Mutating a minibinder against a Weeksellaceae dehydrogenase domain

The target is the D-isomer specific 2-hydroxyacid dehydrogenase catalytic domain-containing protein from Weeksellaceae.

Target sequence: MKVLLLDKNHPLITEQLSAKGWVLEEDYQSSYDQVLEKIHLYDGMIIRSRIPIDKNFLQYAKNLKFIARVGAGMENIDTTTARALGIALINSPEGKPRCP

Starting binder: SREREREYGRRVERLFDRLLRIAPSGGQRRRLRALRRDFRRAYRRGDMDAFLEAFAAFEFTSPEQRRIQREIGKVALSLEEAFQ

Predicted structure:
């Protein structure tokens, strides 16, 4: 799997995914339009809130199989469109209030 | 254009035919037929919103069904754009 990281995250995430043999590409600076140009090359994304994942974005993500959103909520994602396109939505719990 | 809309409509109908042929149970086939009726209503009204909500909520389980799901989703979004 080829996965695009659009937001800087805890290094443990990249270590865990690389240990699975997934190809990770980090891109913390490209604009919305620059990401649109390449998103078709990726099978997954790991995001926070930097890039709006709206209906238009999702139409360019022709091969995307999942979006992992780190932090609270998914307000920057058009979840209806993503699910209609068969994209798995995963919310990763960095924002958990506490761990017992 | 209306010709493009009709072409997209025919594509979705063919994709639903494929989806129904590979449905794993009679129960799922019945639900898929209901979903196809939702599409036809949306197409007649020129508004895909209700169909896309129902379609997003439907559970497709096999890889083959999910490939067809992605195709239908893409064409439905193109129809929504064409209706504007």
């Amino acid at each position: 799997m080829k996965v695009l990281l659009l937001d800087k995250n805890h290094p443990l995430i990249t270590e865990q995914l690389s240990a699975k043999g997934w190809v990770l590409e980090e891109d913390y600076q490209s604009s919305y339009d620059q990401v649109l140009e390449k998103i078709h090359l990726y099978d997954g994304m790991i995001i926070r809130s930097r890039i709006p994942i709206d209906k238009n974005f999702l139409q360019y993500a022709k091969n995307l199989k999942f979006i992992a959103r780190v932090g609270a909520g998914m307000e920057n994602i058009d979840t209806t469109t993503a699910r209609a396109l068969g994209i798995a939505l995963i919310n990763s719990p960095e924002g958990k209030p506490r761990c017992p | 254009s209306r010709e493009r809309e009709r072409e997209y409509g025919r594509r979705v109908e063919r994709l639903f035919d494929r989806l129904l042929r590979i449905a794993p149970s009679g129960g799922q086939r019945r639900r898929l037929r209901a979903l196809r009726r939702d599409f036809r209503r949306a197409y007649r009204r020129g508004d895909m919103d209700a169909f896309l909500e129902a379609f997003a909520a439907f559970e497709f389980t096999s890889p083959e069904q999910r490939r067809i799901q992605r195709e239908i989703g893409k064409v439905a979004l193109s129809l929504e754009e064409a209706f504007q």

All structures and binding changes here come from computation, and none is measured.

Step 1. Do F55A and L77I together reduce the binder's predicted hold on the target?

Result: Yes, greatly. Binder F55, in helix 3, rests against target A84, while L77, in helix 4, meets target K55, Q59, T81 and L85. Alanine removes the ring and isoleucine moves a branch nearer the backbone. Either could loosen the packing, but the variant cannot be placed reliably.

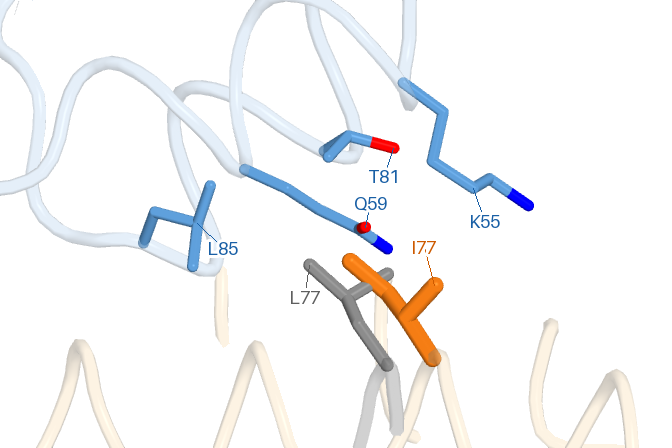
L77I beside target K55, Q59, T81 and L85, with the old side chain gray, the new one orange and the target's residues blue. Each close-up shows one of several predicted models, with close polar atoms joined by dashes; only those that persist from model to model count as bonds in the text.

Step 2. Is the F55Y, L77F variant expected to keep, gain or lose binding?

Result: It is likely to lose a great deal. The same positions now receive larger side chains, and no dependable pose emerges. A ring at 77 may crowd the space leucine fills, though the added hydroxyl at binder position 55 could also be responsible.

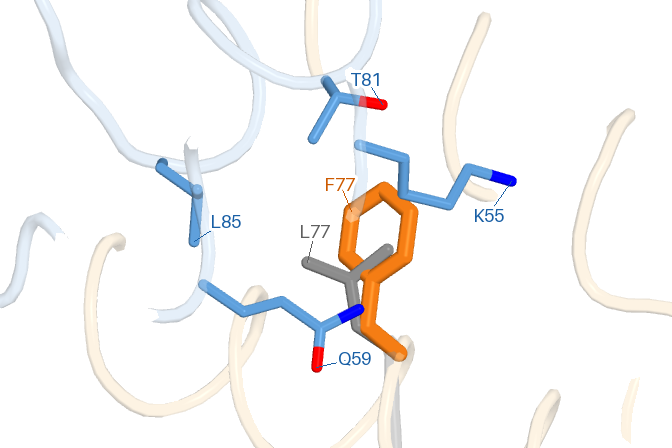
L77F overlaid on the parent's pose, near target K55, Q59, T81 and L85.

Step 3. Say whether E53D with R70I raises predicted binding.

Result: It doesn't; it lowers it sharply. Binder E53, in helix 3, hydrogen-bonds to and leans on target T80, which the shorter aspartate may not reach. R70, in helix 4, only grazes target L85 and G86. The new contacts are uncertain.

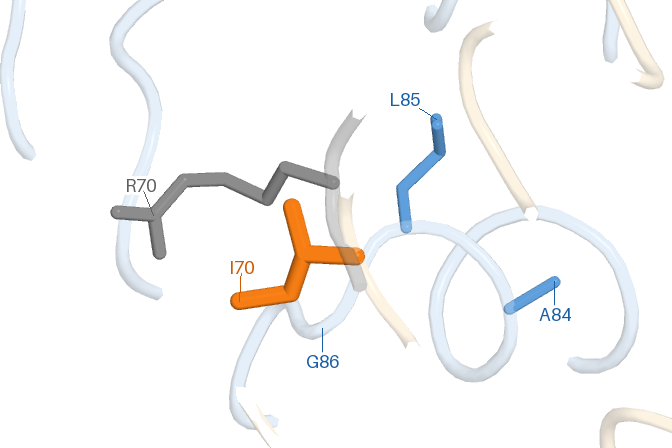
R70I beside target A84, L85 and G86.

Step 4. True or false: E53D with E81Q strengthens modelled binding.

Result: False; it gets weaker. Binder E81, in helix 4, hardly meets target Q59, and glutamine removes its charge while keeping its size. Two losses now share E53D, but it is never tested alone, and this pose is also unreliable.

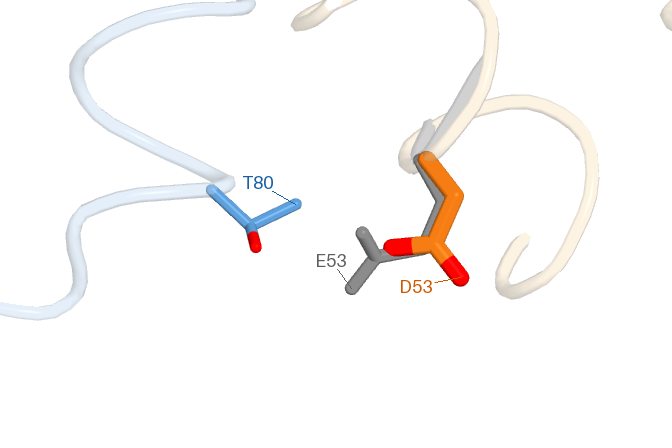
E53D overlaid on the parent's pose, near target T80.

Step 5. Do Q69I and R70K leave predicted binding better or worse than in the parent sequence?

Result: Much worse. Binder Q69, in helix 4, hydrogen-bonds to the backbone of target R83, which an isoleucine side chain cannot do. Lysine keeps the charge at 70, so Q69I is the likelier cause, although no trustworthy structure confirms this.

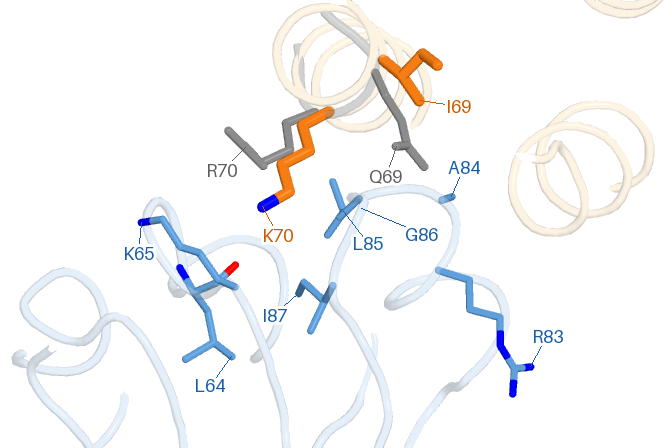
R70K and Q69I overlaid on the parent's pose, near target L64 and R83 through I87.

Step 6. What is the expected effect of R70M on binding?

Result: It is expected to diminish binding. The faint contacts of R70 with target L85 and G86 do not explain this, and the methionine variant has no clear pose. Arginine's charge or hydrogen-bonding ability may matter more than those contacts suggest.

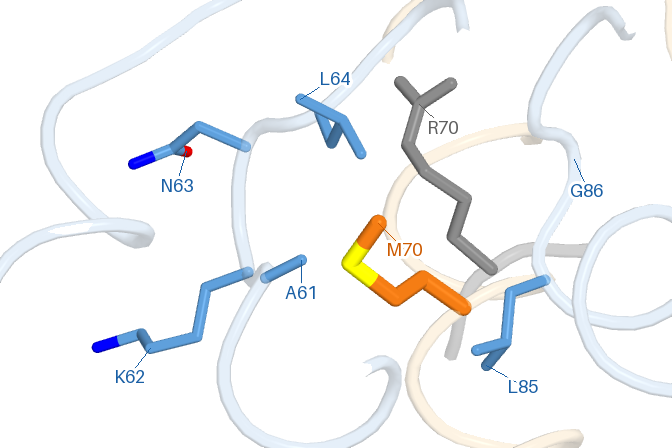
R70M beside target K62, L64, L85 and G86.

Step 7. Do K74H and L77I together reduce the predicted hold on the target?

Result: No, it becomes far firmer. Binder K74, in helix 4, hydrogen-bonds to the backbone of target K62. H74 bonds to target Q59 and K62, nestles against both and L85, and also bonds to Q59 through its own backbone. A compact polar ring seems to suit this partly polar, partly greasy patch. I77 keeps target K55, Q59 and L85 but loses T81.

Elsewhere, binder Q69 gains a hydrogen bond to the target A84 backbone, and binder S78 gains one to Q59. Both mutations enter the parent sequence. Tolerance of I77 here points toward F55A as the trouble in step 1, though the backgrounds differ.

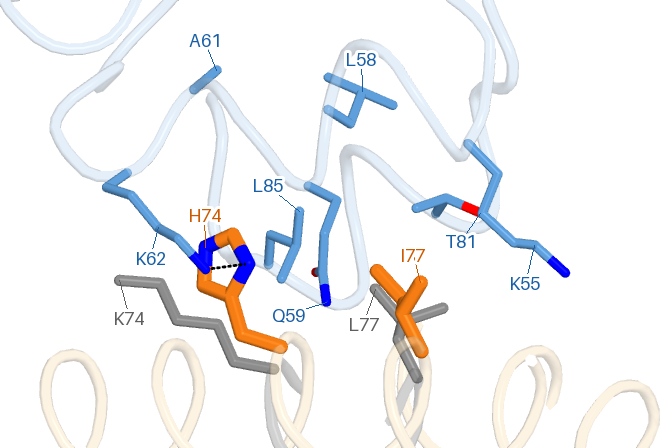
L77I and K74H beside target K55, Q59, K62, T81 and L85.

Step 8. Is the H74N variant expected to keep, gain or lose binding?

Result: It is likely to lose binding. Asparagine merely brushes target Q59 and L85, giving up histidine's hydrogen bonds and packing, and binder S78 lets go of Q59. New bonds from binder R70 to the backbones of target K62 and L85 do not compensate. Polarity without the ring's reach and surface appears insufficient.

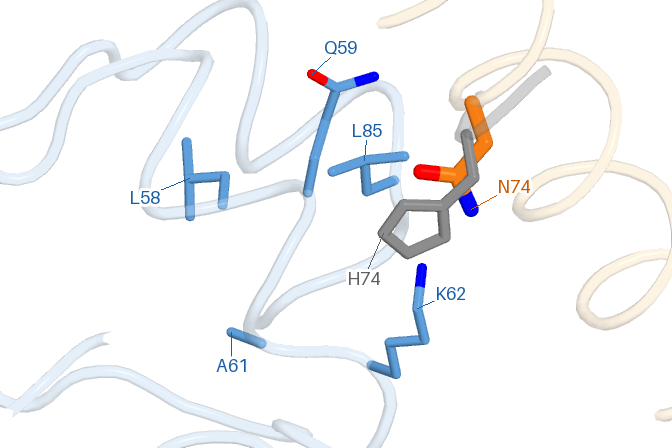
H74N beside target Q59, K62 and L85.

Step 9. Say whether A56H with I77E raises predicted binding.

Result: It doesn't; binding falls steeply. Binder A56, in helix 3, fits against target T80, R83 and A84, perhaps leaving no room for histidine. Glutamate at 77 brings a charge to hydrophobic target L85. With no credible pose, either explanation remains possible.

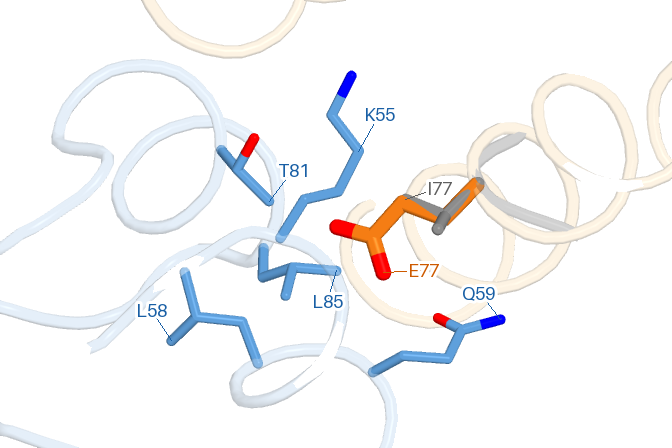
I77E overlaid on the parent's pose, near target K55, Q59 and L85.

Step 10. True or false: F55R with R70I strengthens modelled binding.

Result: False; it gets much weaker. In the parent sequence, R70 now hydrogen-bonds to the backbone of target L64, a bond isoleucine cannot supply. F55R also puts a long, charged side chain by target A84. The pose is unresolved, and the two effects cannot be separated.

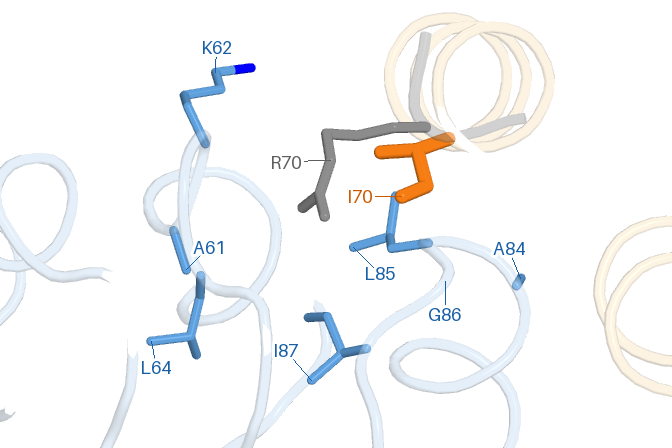
R70I overlaid on the parent's pose, near target K62, L64, L85 and G86.

Step 11. Do H74L and I77Q leave predicted binding better or worse than in the parent sequence?

Result: Far worse. Leucine cannot make histidine's side-chain hydrogen bonds to target Q59 and K62, while glutamine makes the contact with target L85 more polar. Both positions plausibly receive unsuitable chemistry, though the variant's placement is doubtful.

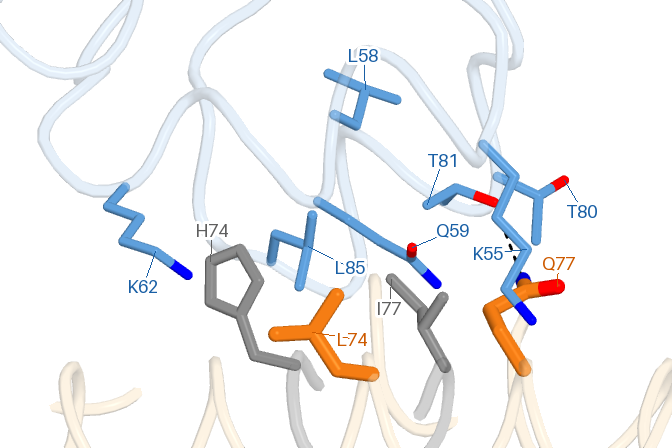
H74L and I77Q beside target K55, Q59, K62 and L85.

Step 12. What is the expected effect of E53K with R70K on binding?

Result: They are expected to enhance it. K53 still lies against target T80 but loses the hydrogen bond, so that bond appears dispensable. K70 keeps the bond to the target L64 backbone and adds one to that of L85, as suits an amino group facing backbone carbonyls. Neither mutation can be credited alone, and both enter the parent sequence.

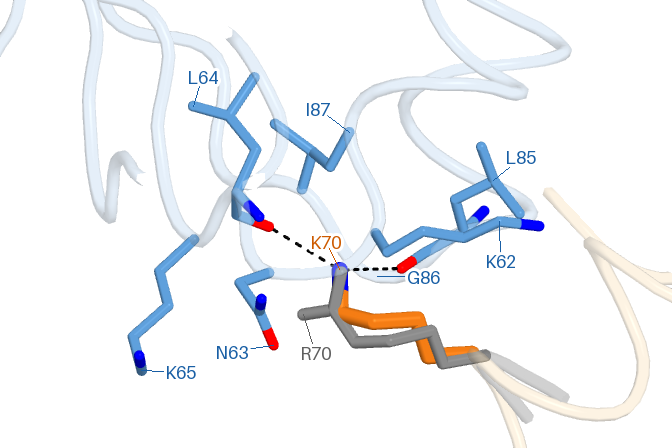
R70K beside target K62, L64 and L85.

Step 13. Does I77L reduce the predicted hold on the target?

Result: No, the hold is about the same. Leucine regains target T81 and keeps K55, Q59 and L85, with no clear benefit, so I77 stays. Since these two residues perform alike here, K74H probably drove the gain in step 7.

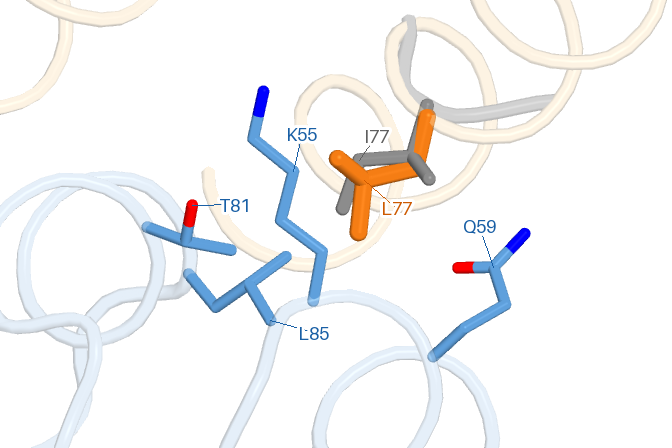
I77L beside target K55, Q59, T81 and L85.

Step 14. Is the L52Q, Q69M variant expected to keep, gain or lose binding?

Result: It is likely to lose heavily. Binder L52, in helix 3, only skims target K55, T80 and A84, whereas Q69 hydrogen-bonds to the backbones of target R83 and A84. Methionine has similar length but lacks the amide, a plausible cause. The pose is uncertain, and L52Q may contribute.

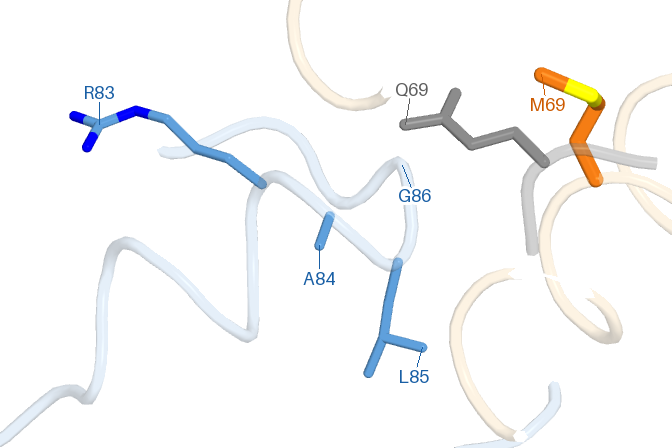
Q69M beside target R83, A84, L85 and G86.

Step 15. Say whether F55Q raises predicted binding.

Result: It does. Glutamine keeps phenylalanine's packing against target A84 and adds a hydrogen bond to its backbone, while binder L52 now settles against A84 too. A neutral amide of this length seems able both to cover the alanine and to bond beside it. F55Q enters the parent sequence.

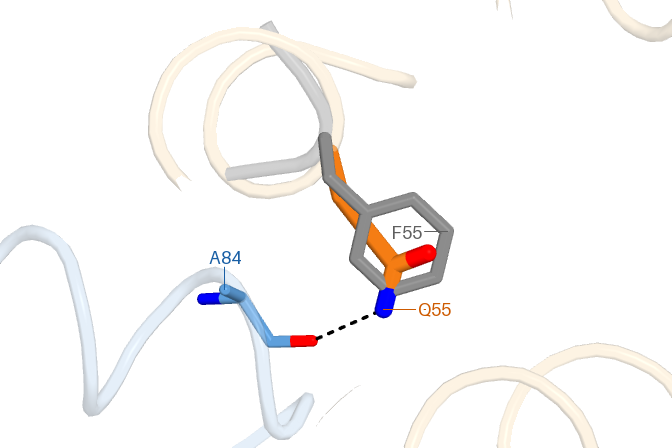
F55Q beside target A84.

Step 16. True or false: Q69E with G73A strengthens modelled binding.

Result: False; it gets far weaker. Glutamate keeps glutamine's shape but cannot donate hydrogen bonds to the backbone carbonyls of target R83 and A84. Binder G73, in helix 4, just reaches target L85, where an added methyl might crowd. No convincing pose distinguishes these explanations.

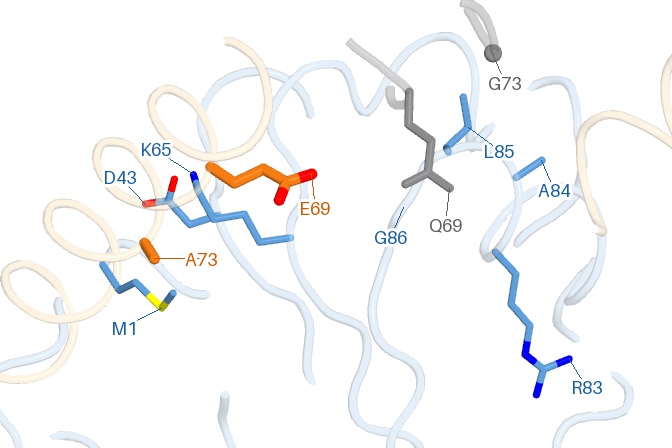
Q69E and G73A overlaid on the parent's pose, near target R83, A84, L85 and G86.

The best design is that of step 15, carrying E53K, F55Q, R70K, K74H and L77I. Its interface is confidently modelled, and it is predicted to bind far better than the start.

Final binder: SREREREYGRRVERLFDRLLRIAPSGGQRRRLRALRRDFRRAYRRGDMDAFLKAQAAFEFTSPEQRRIQKEIGHVAISLEEAFQ

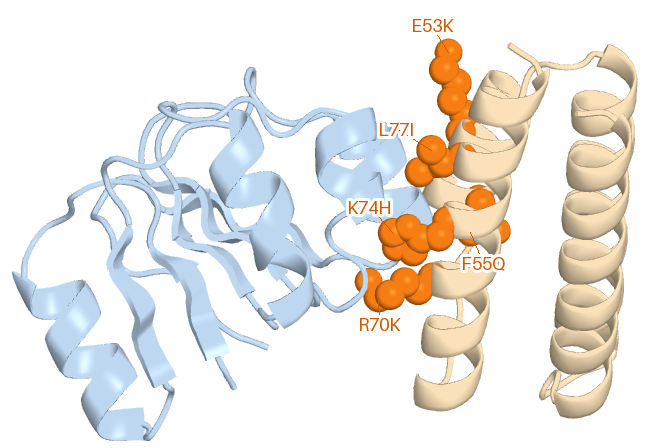
The whole final complex, with the target pale blue, the binder pale orange and side chains that differ from the start as orange spheres.

The predictions favor a binder that combines close packing with hydrogen bonds to the target's backbone. In binder helix 4, they favor histidine at 74 against target Q59, K62 and L85, and isoleucine or leucine at 77 against target K55, Q59 and L85. Glutamine at 69 bonds to the backbones of target R83 and A84, and lysine at 70 to those of L64 and L85. Binder S78 bonds to target Q59 and binder E80 forms a salt bridge with target K55, though neither is tested by mutation.

In binder helix 3, the predictions favor glutamine at 55 against target A84, supported by L52, with a small A56 against target T80, R83 and A84. Lysine at 53 rests on T80 without needing a hydrogen bond.

Single mutations argue against methionine at binder position 70 and asparagine at 74. Paired mutations suggest, less firmly, avoiding hydrophobic or acidic residues at 69, isoleucine at 70, leucine at 74, aromatic or polar residues at 77, aspartate at 53, alanine, tyrosine or arginine at 55, and added bulk at 56 or 73.